Student: What surface of the target does this binder cover?

Tutor: The target is a thiol-disulfide oxidoreductase from Pseudonocardiales. The binder, a helical minibinder of 65 residues, covers a helix and nearby loops, where several arginines lie among hydrophobic side chains. All structures and binding effects here are predictions, not measurements, and may be mistaken.

Student: The target sequence is: MPNRMNLTAGTLVFDGDCGFCMRALGWLRVLDRDSRITTVPAQRPGAAELVDATVPECAASVRWKGADGTTAAGAEAANAALAVALGTELPVRLYRRTRTIQEAVYDWVSRHRGRLPGLTPWCRRYPGDCGRVD

The starting binder, our first reference, is: QSKEEIIKEYAKKLHQLMKLLNSKKAEDKKTRKKYRKEFIKTMADFMEEIPPSYFGKMAYYFNNQ

Predicted structure:
């Protein structure tokens, strides 16, 4: 097994009922030039298992599992995804120096995300993907 | 053609491309790469055509579609 950290792929489980989250994901997909990141709505059956989490944990915050098996949540998950998208550990290194501030900002955004501008939520656009009857 | 009309057209196109990037069609990697490429090209065309002093106005129109 290689000794280098593996930034080649990862999975991000996001809130499919959150319109603001869709805008953030859109920018992540622009930055992810090599399409290394798989994004899955938390409401899709089996999504939590993809990131070694439980359904309640995915409802509480965004979740991440990298190709090297590492997991993260909240602002840490956002920075891990950004690191993979950009192909550099810099976002994670900067996160470690600013963890308290970044997690406080994440928690504020998470509490107010229903009031923040965004795009059509995934589960509204694709209800079947979220286990909902049309 | 006023600069403001040009900025609004770019903002609308970028917003539409972002909606495509977030669609189920973009789960296909080839389709996602195509939309990403168009998004980046549209941004580059905007930055070449419009001075940086207008970039804030562009961001405003993009975020308020």
């Amino acid at each position: 097994m290689p000794n280098r950290m593996n930034l080649t792929a990862g999975t991000l489980v996001f809130d499919g009922d959150c319109g603001f989250c869709m805008r953030a994901l859109g920018w992540l997909r622009v930055l992810d030039r090599d399409s290394r990141i798989t994004t899955v709505p938390a409401q899709r059956p089996g999504a939590a298992e993809l990131v070694d989490a439980t359904v309640p944990e995915c409802a509480a915050s965004v979740r991440w599992k990298g190709a090297d098996g590492t997991t993260a949540a909240g602002a840490e998950a956002a920075n891990a995804a950004l690191a993979v998208a950009l192909g550099t550990e810099l976002p994670v290194r900067l996160y470690r120096r600013t963890r308290t501030i970044q997690e406080a900002v994440y928690d504020w955004v998470s509490r107010h995300r229903g009031r923040l501008p965004g795009l059509t939520p995934w589960c509204r656009r694709y209800p079947g993907d979220c286990g909902r009857v049309d | 053609q006023s600069k403001e009309e040009i900025i609004k057209e770019y903002a609308k196109k970028l917003h539409q491309l972002m909606k495509l990037l977030n669609s189920k069609k973009a789960e296909d990697k080839k389709t996602r790469k195509k939309y990403r490429k168009e998004f980046i090209k549209t941004m580059a065309d905007f930055m070449e055509e419009i001075p940086p002093s207008y970039f804030g106005k562009m961001a405003y129109y993009f975020n308020n579609q």

What does E27L do in the binder's loop?

Tutor: It brings a large predicted loss. Binder E27 forms a salt bridge with target R44, although it also lies near the like charge of target D129. Leucine cannot make that bridge, and the mutant has no reliable modelled placement.

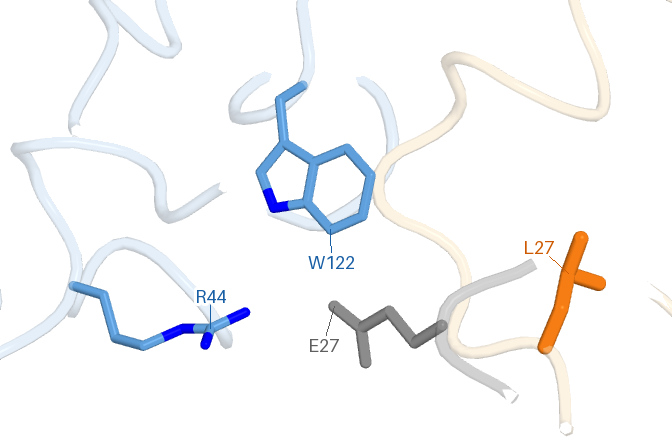
E27L with target R44 and W122, showing the old side chain in gray, the new in orange and target residues in blue. These views use one predicted model apiece and draw its polar contacts as dashes; only those that persist from model to model count as bonds in the text.

Student: And E27D, which keeps the charge?

Tutor: It underperforms in silico. The shorter acid pairs with target R29 instead of R44 and rests against W122. Contacts shift elsewhere too, with binder H15 leaving target L119, so charge alone seems insufficient.

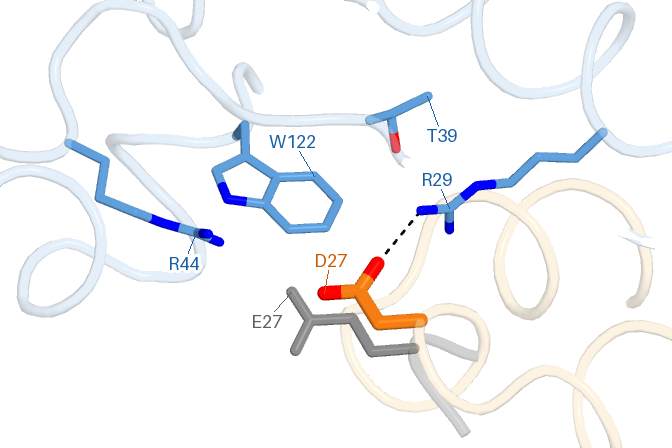
E27D with target R29, T39, R44 and W122.

Student: What about R36T, in the binder's second helix?

Tutor: It is predicted to diminish binding sharply. Binder R36 hydrogen-bonds to target S35 and the backbone of target R29, D32 and R33. Threonine probably lacks the reach, and the mutant's pose is uncertain.

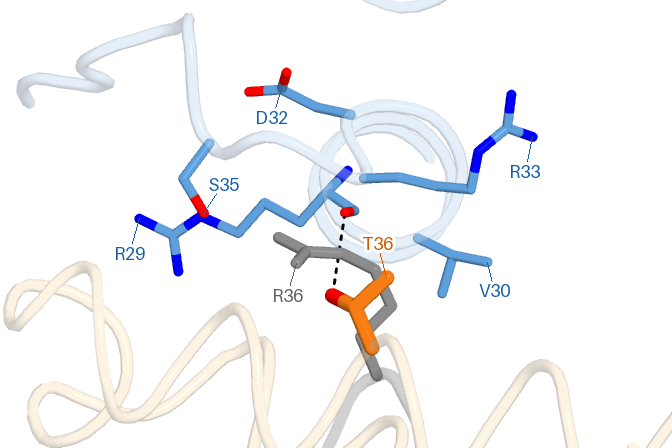
R36T with target R29, V30, D32, R33 and S35.

Student: How does K19E fare in the first helix?

Tutor: It far outperforms the reference in silico. Binder K19 offers only a backbone hydrogen bond to target R125. Glutamate keeps that, adds a salt bridge to the same arginine, hydrogen-bonds to target T120 and lies against L119. An acid appears to suit this positively charged spot, and the mutant becomes the reference.

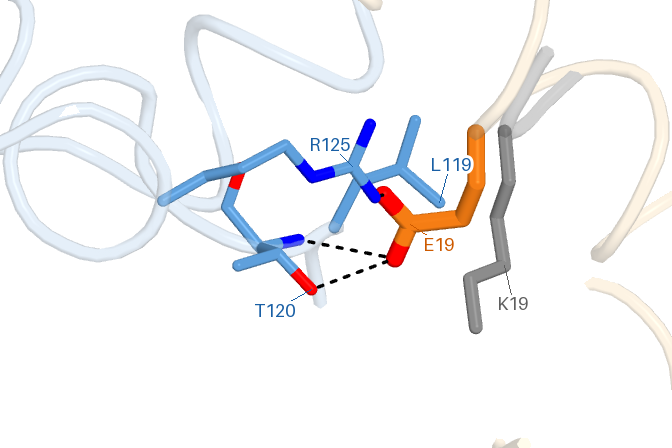
K19E with target L119, T120 and R125.

Student: What does E27L do on that background?

Tutor: Again the predicted loss is large. The bridge to target R44 disappears, and leucine finds no lasting partner in exchange.

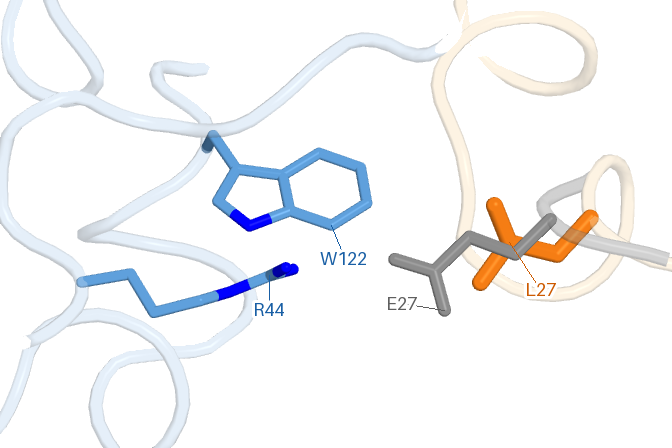
E27L with target R44 and W122.

Student: And R36K?

Tutor: It is predicted to be very harmful. Lysine still bonds to the backbone of target D32 and R33, but drops the bonds to target R29 and S35. Arginine's branched tip probably serves more partners at once.

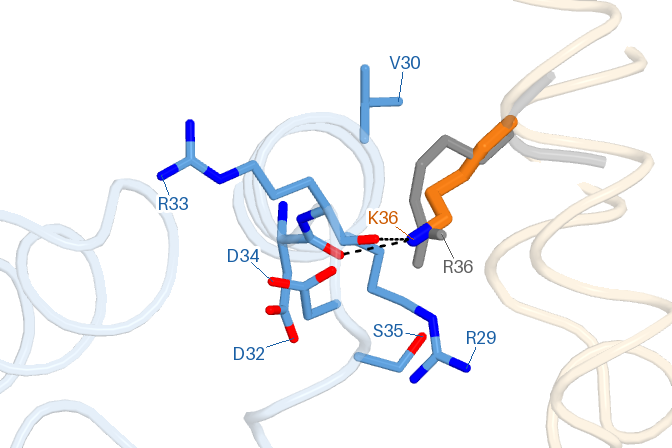
R36K with target R29, V30, D32, R33 and S35.

Student: What about a ring there, R36Y?

Tutor: This mutant underperforms badly in silico and cannot be placed with confidence. Tyrosine's bulk and lone hydroxyl presumably cannot replace arginine's hydrogen-bond network.

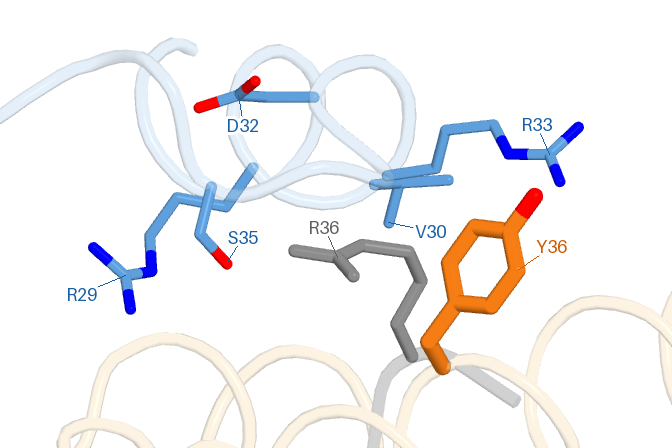
R36Y with target R29, V30, D32, R33 and S35.

Student: What does K29N do in the second helix?

Tutor: It is predicted to be harmless, with no clear gain, so the reference stays. Binder K29 bonds to the backbone of target S35, and asparagine also bonds to that serine. The bridge from binder E27 to target R44 vanishes at no evident cost, so it may not fully explain the preference for E27.

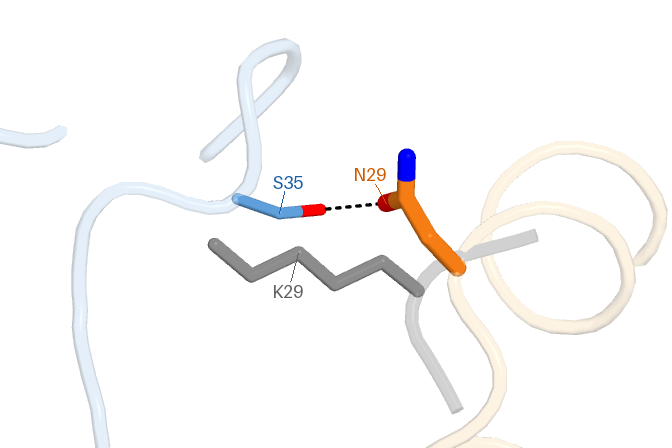
K29N with target S35.

Student: And R32G, a turn further along?

Tutor: A large predicted loss follows, with no dependable pose. Binder R32 sits near the like charge of target R29, so its contacts don't explain this. Glycine may destabilize the helix.

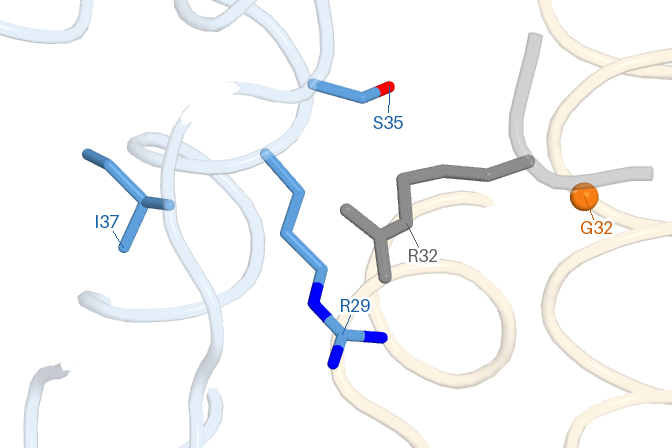
R32G with target R29, S35 and I37.

Student: How about N22D, in the first helix?

Tutor: It is predicted to diminish binding greatly. Binder N22 nestles against target M22 and hydrogen-bonds to its backbone. Aspartate is similar in shape but lacks the amide donor, which may be why no convincing pose emerges.

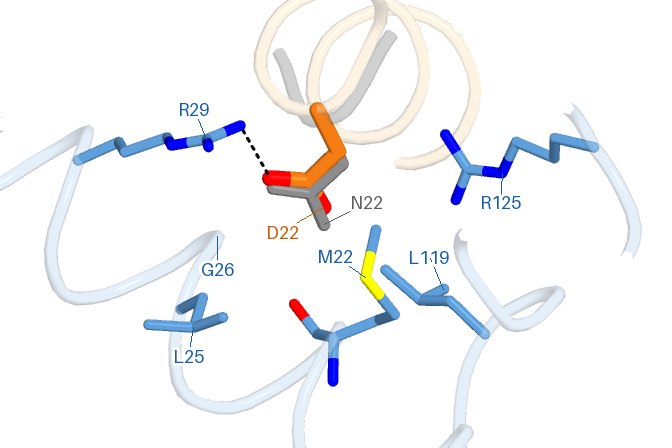
N22D with target M22, L25, G26 and R29.

Student: What happens with E27N?

Tutor: It underperforms in silico. The neutral amide gives up the bridge to target R44 and only grazes R29. Together, the substitutions here suggest that both glutamate's length and its charge matter.

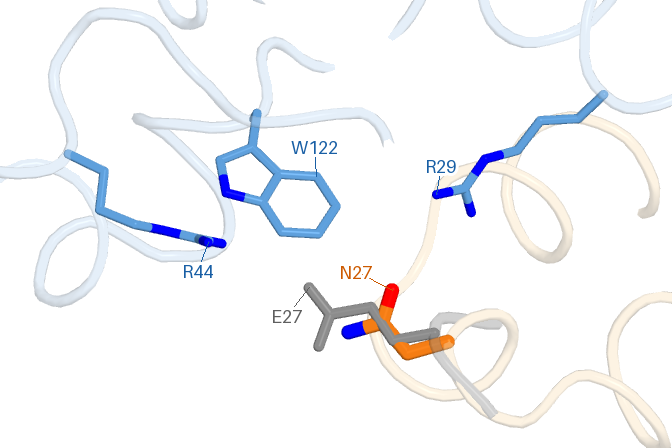
E27N with target R29, R44 and W122.

Student: And reversing a charge with R36E?

Tutor: That is predicted to be severely harmful, leaving the pose unresolved. Glutamate cannot donate hydrogen bonds to the target's backbone carbonyls as arginine can, a likely reason.

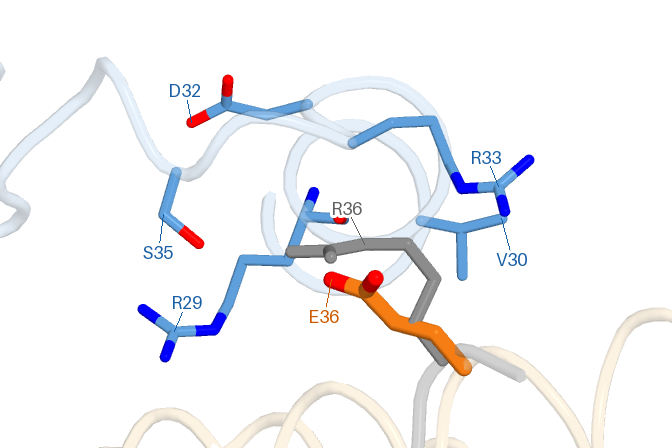
R36E with target R29, V30, D32, R33 and S35.

Student: What does K24L do in the loop?

Tutor: The predicted loss is large. Binder K24 lies against target W122, Y126 and D129, with a backbone hydrogen bond to Y126. Leucine merely brushes target R29 and W122, so a long, flexible side chain seems to fit these rings better than a branched one.

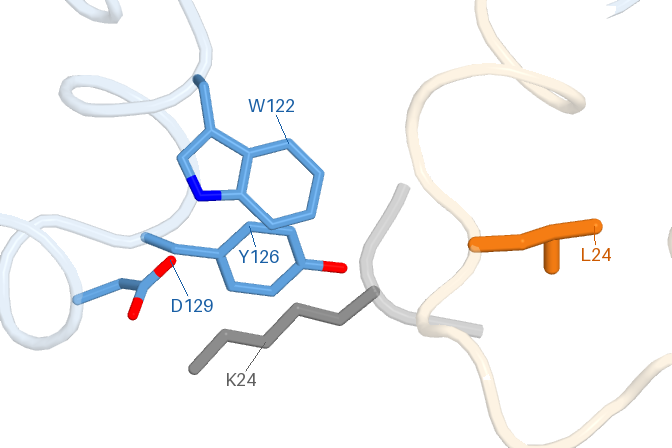
K24L with target W122, Y126 and D129.

Student: And F62R, in the third helix?

Tutor: It is predicted to be harmful. Binder F62 leans on target W27, whereas arginine holds no consistent contact. The lost aromatic packing is the probable cost.

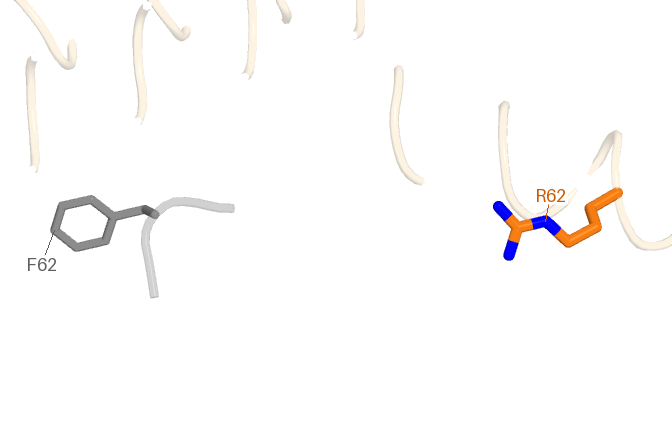
F62R in close-up, with no target residue near enough to draw.

Student: How does R32K fare?

Tutor: It is predicted to boost binding, and joins K19E in the reference. Where arginine faces the like charge of target R29, lysine packs against that residue and hydrogen-bonds to target S35 and the backbone of R29 and D32. Binder R36 meanwhile trades its earlier backbone bonds for one to target V30. The charge is unchanged, so better fit is the likely cause.

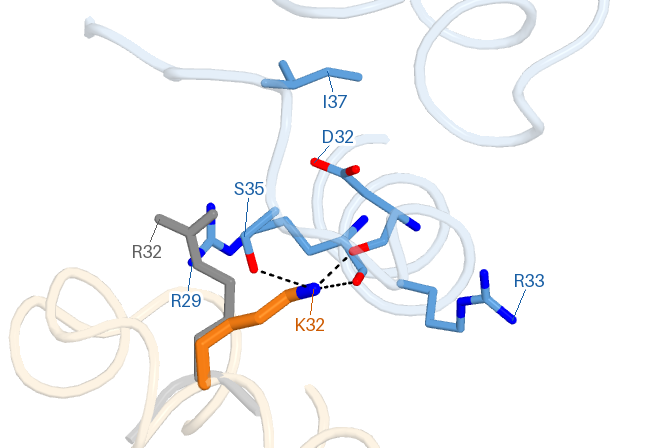
R32K with target R29, D32, R33 and S35.

Student: What about M43F, in the second helix?

Tutor: It is neutral in silico and is not carried forward. Methionine and phenylalanine both rest on target W27, and the ring adds no new partner.

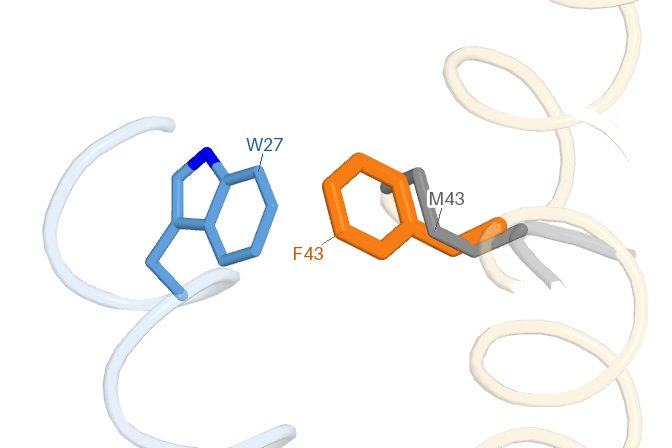
M43F with target W27.

Student: And H15N, in the first helix?

Tutor: That gives a predicted gain, and this mutant becomes the reference. Histidine sits against target L119, while asparagine hydrogen-bonds to target R23. Binder M18 and F62 also pick up contacts with that arginine as binder N63 releases it, so the benefit may come from the wider rearrangement.

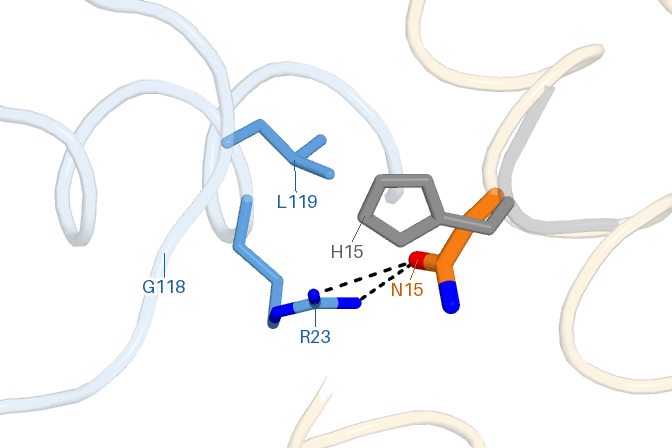
H15N with target R23, G118 and L119.

Student: What does F39N do in the second helix?

Tutor: It underperforms heavily in silico, without a trustworthy pose. Binder F39 covers target W27 and V30, a hydrophobic patch that a small polar amide probably cannot fill.

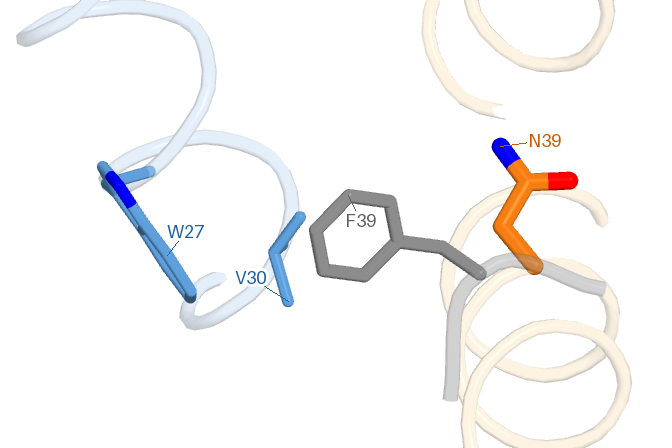
F39N with target W27 and V30.

Student: Which design comes out best overall?

Tutor: H15N+K19E+R32K, which far outperforms the start in silico and has a confidently predicted interface. Its sequence is: QSKEEIIKEYAKKLNQLMELLNSKKAEDKKTKKKYRKEFIKTMADFMEEIPPSYFGKMAYYFNNQ

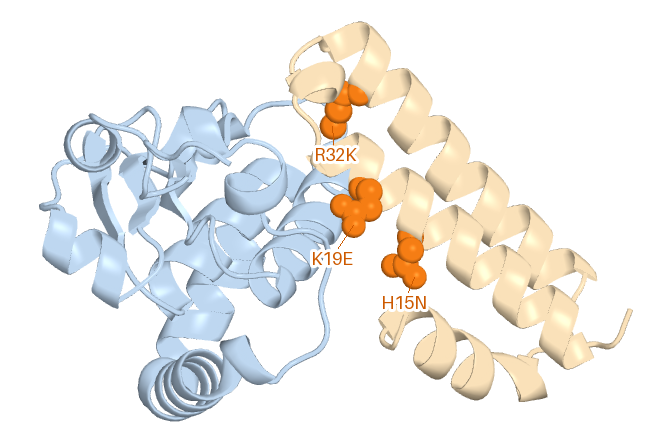
The whole final complex, with the target pale blue, the binder pale orange and the side chains changed by H15N+K19E+R32K as orange spheres.

Student: So what does this target want from a binder?

Tutor: The predictions favor closely fitted polar groups around a hydrophobic patch. On the binder's first helix, that means an acid at 19 for target R125 and T120, and neutral amides at 15 and 22 for target R23 and the backbone of M22. On the second helix, they favor lysine at 32 and arginine at 36, long hydrogen-bond donors for the target stretch from R29 to S35. Binder M18, F39, M43 and F62 supply nonpolar cover for target W27. In the binder's loop, they favor K24 against target W122 and Y126, and also E27, although it shows no steady contact in the final model.

Binder positions 29 and 43 each tolerate the one alternative tried. The predictions argue against polar replacements for the binder's rings at 39 and 62, leucine at 24 or 27, shorter side chains at 27, an acid at 22 and glycine at 32. They also warn against treating lysine and arginine as interchangeable, since the same swap is a predicted gain at binder position 32 and a large predicted loss at 36.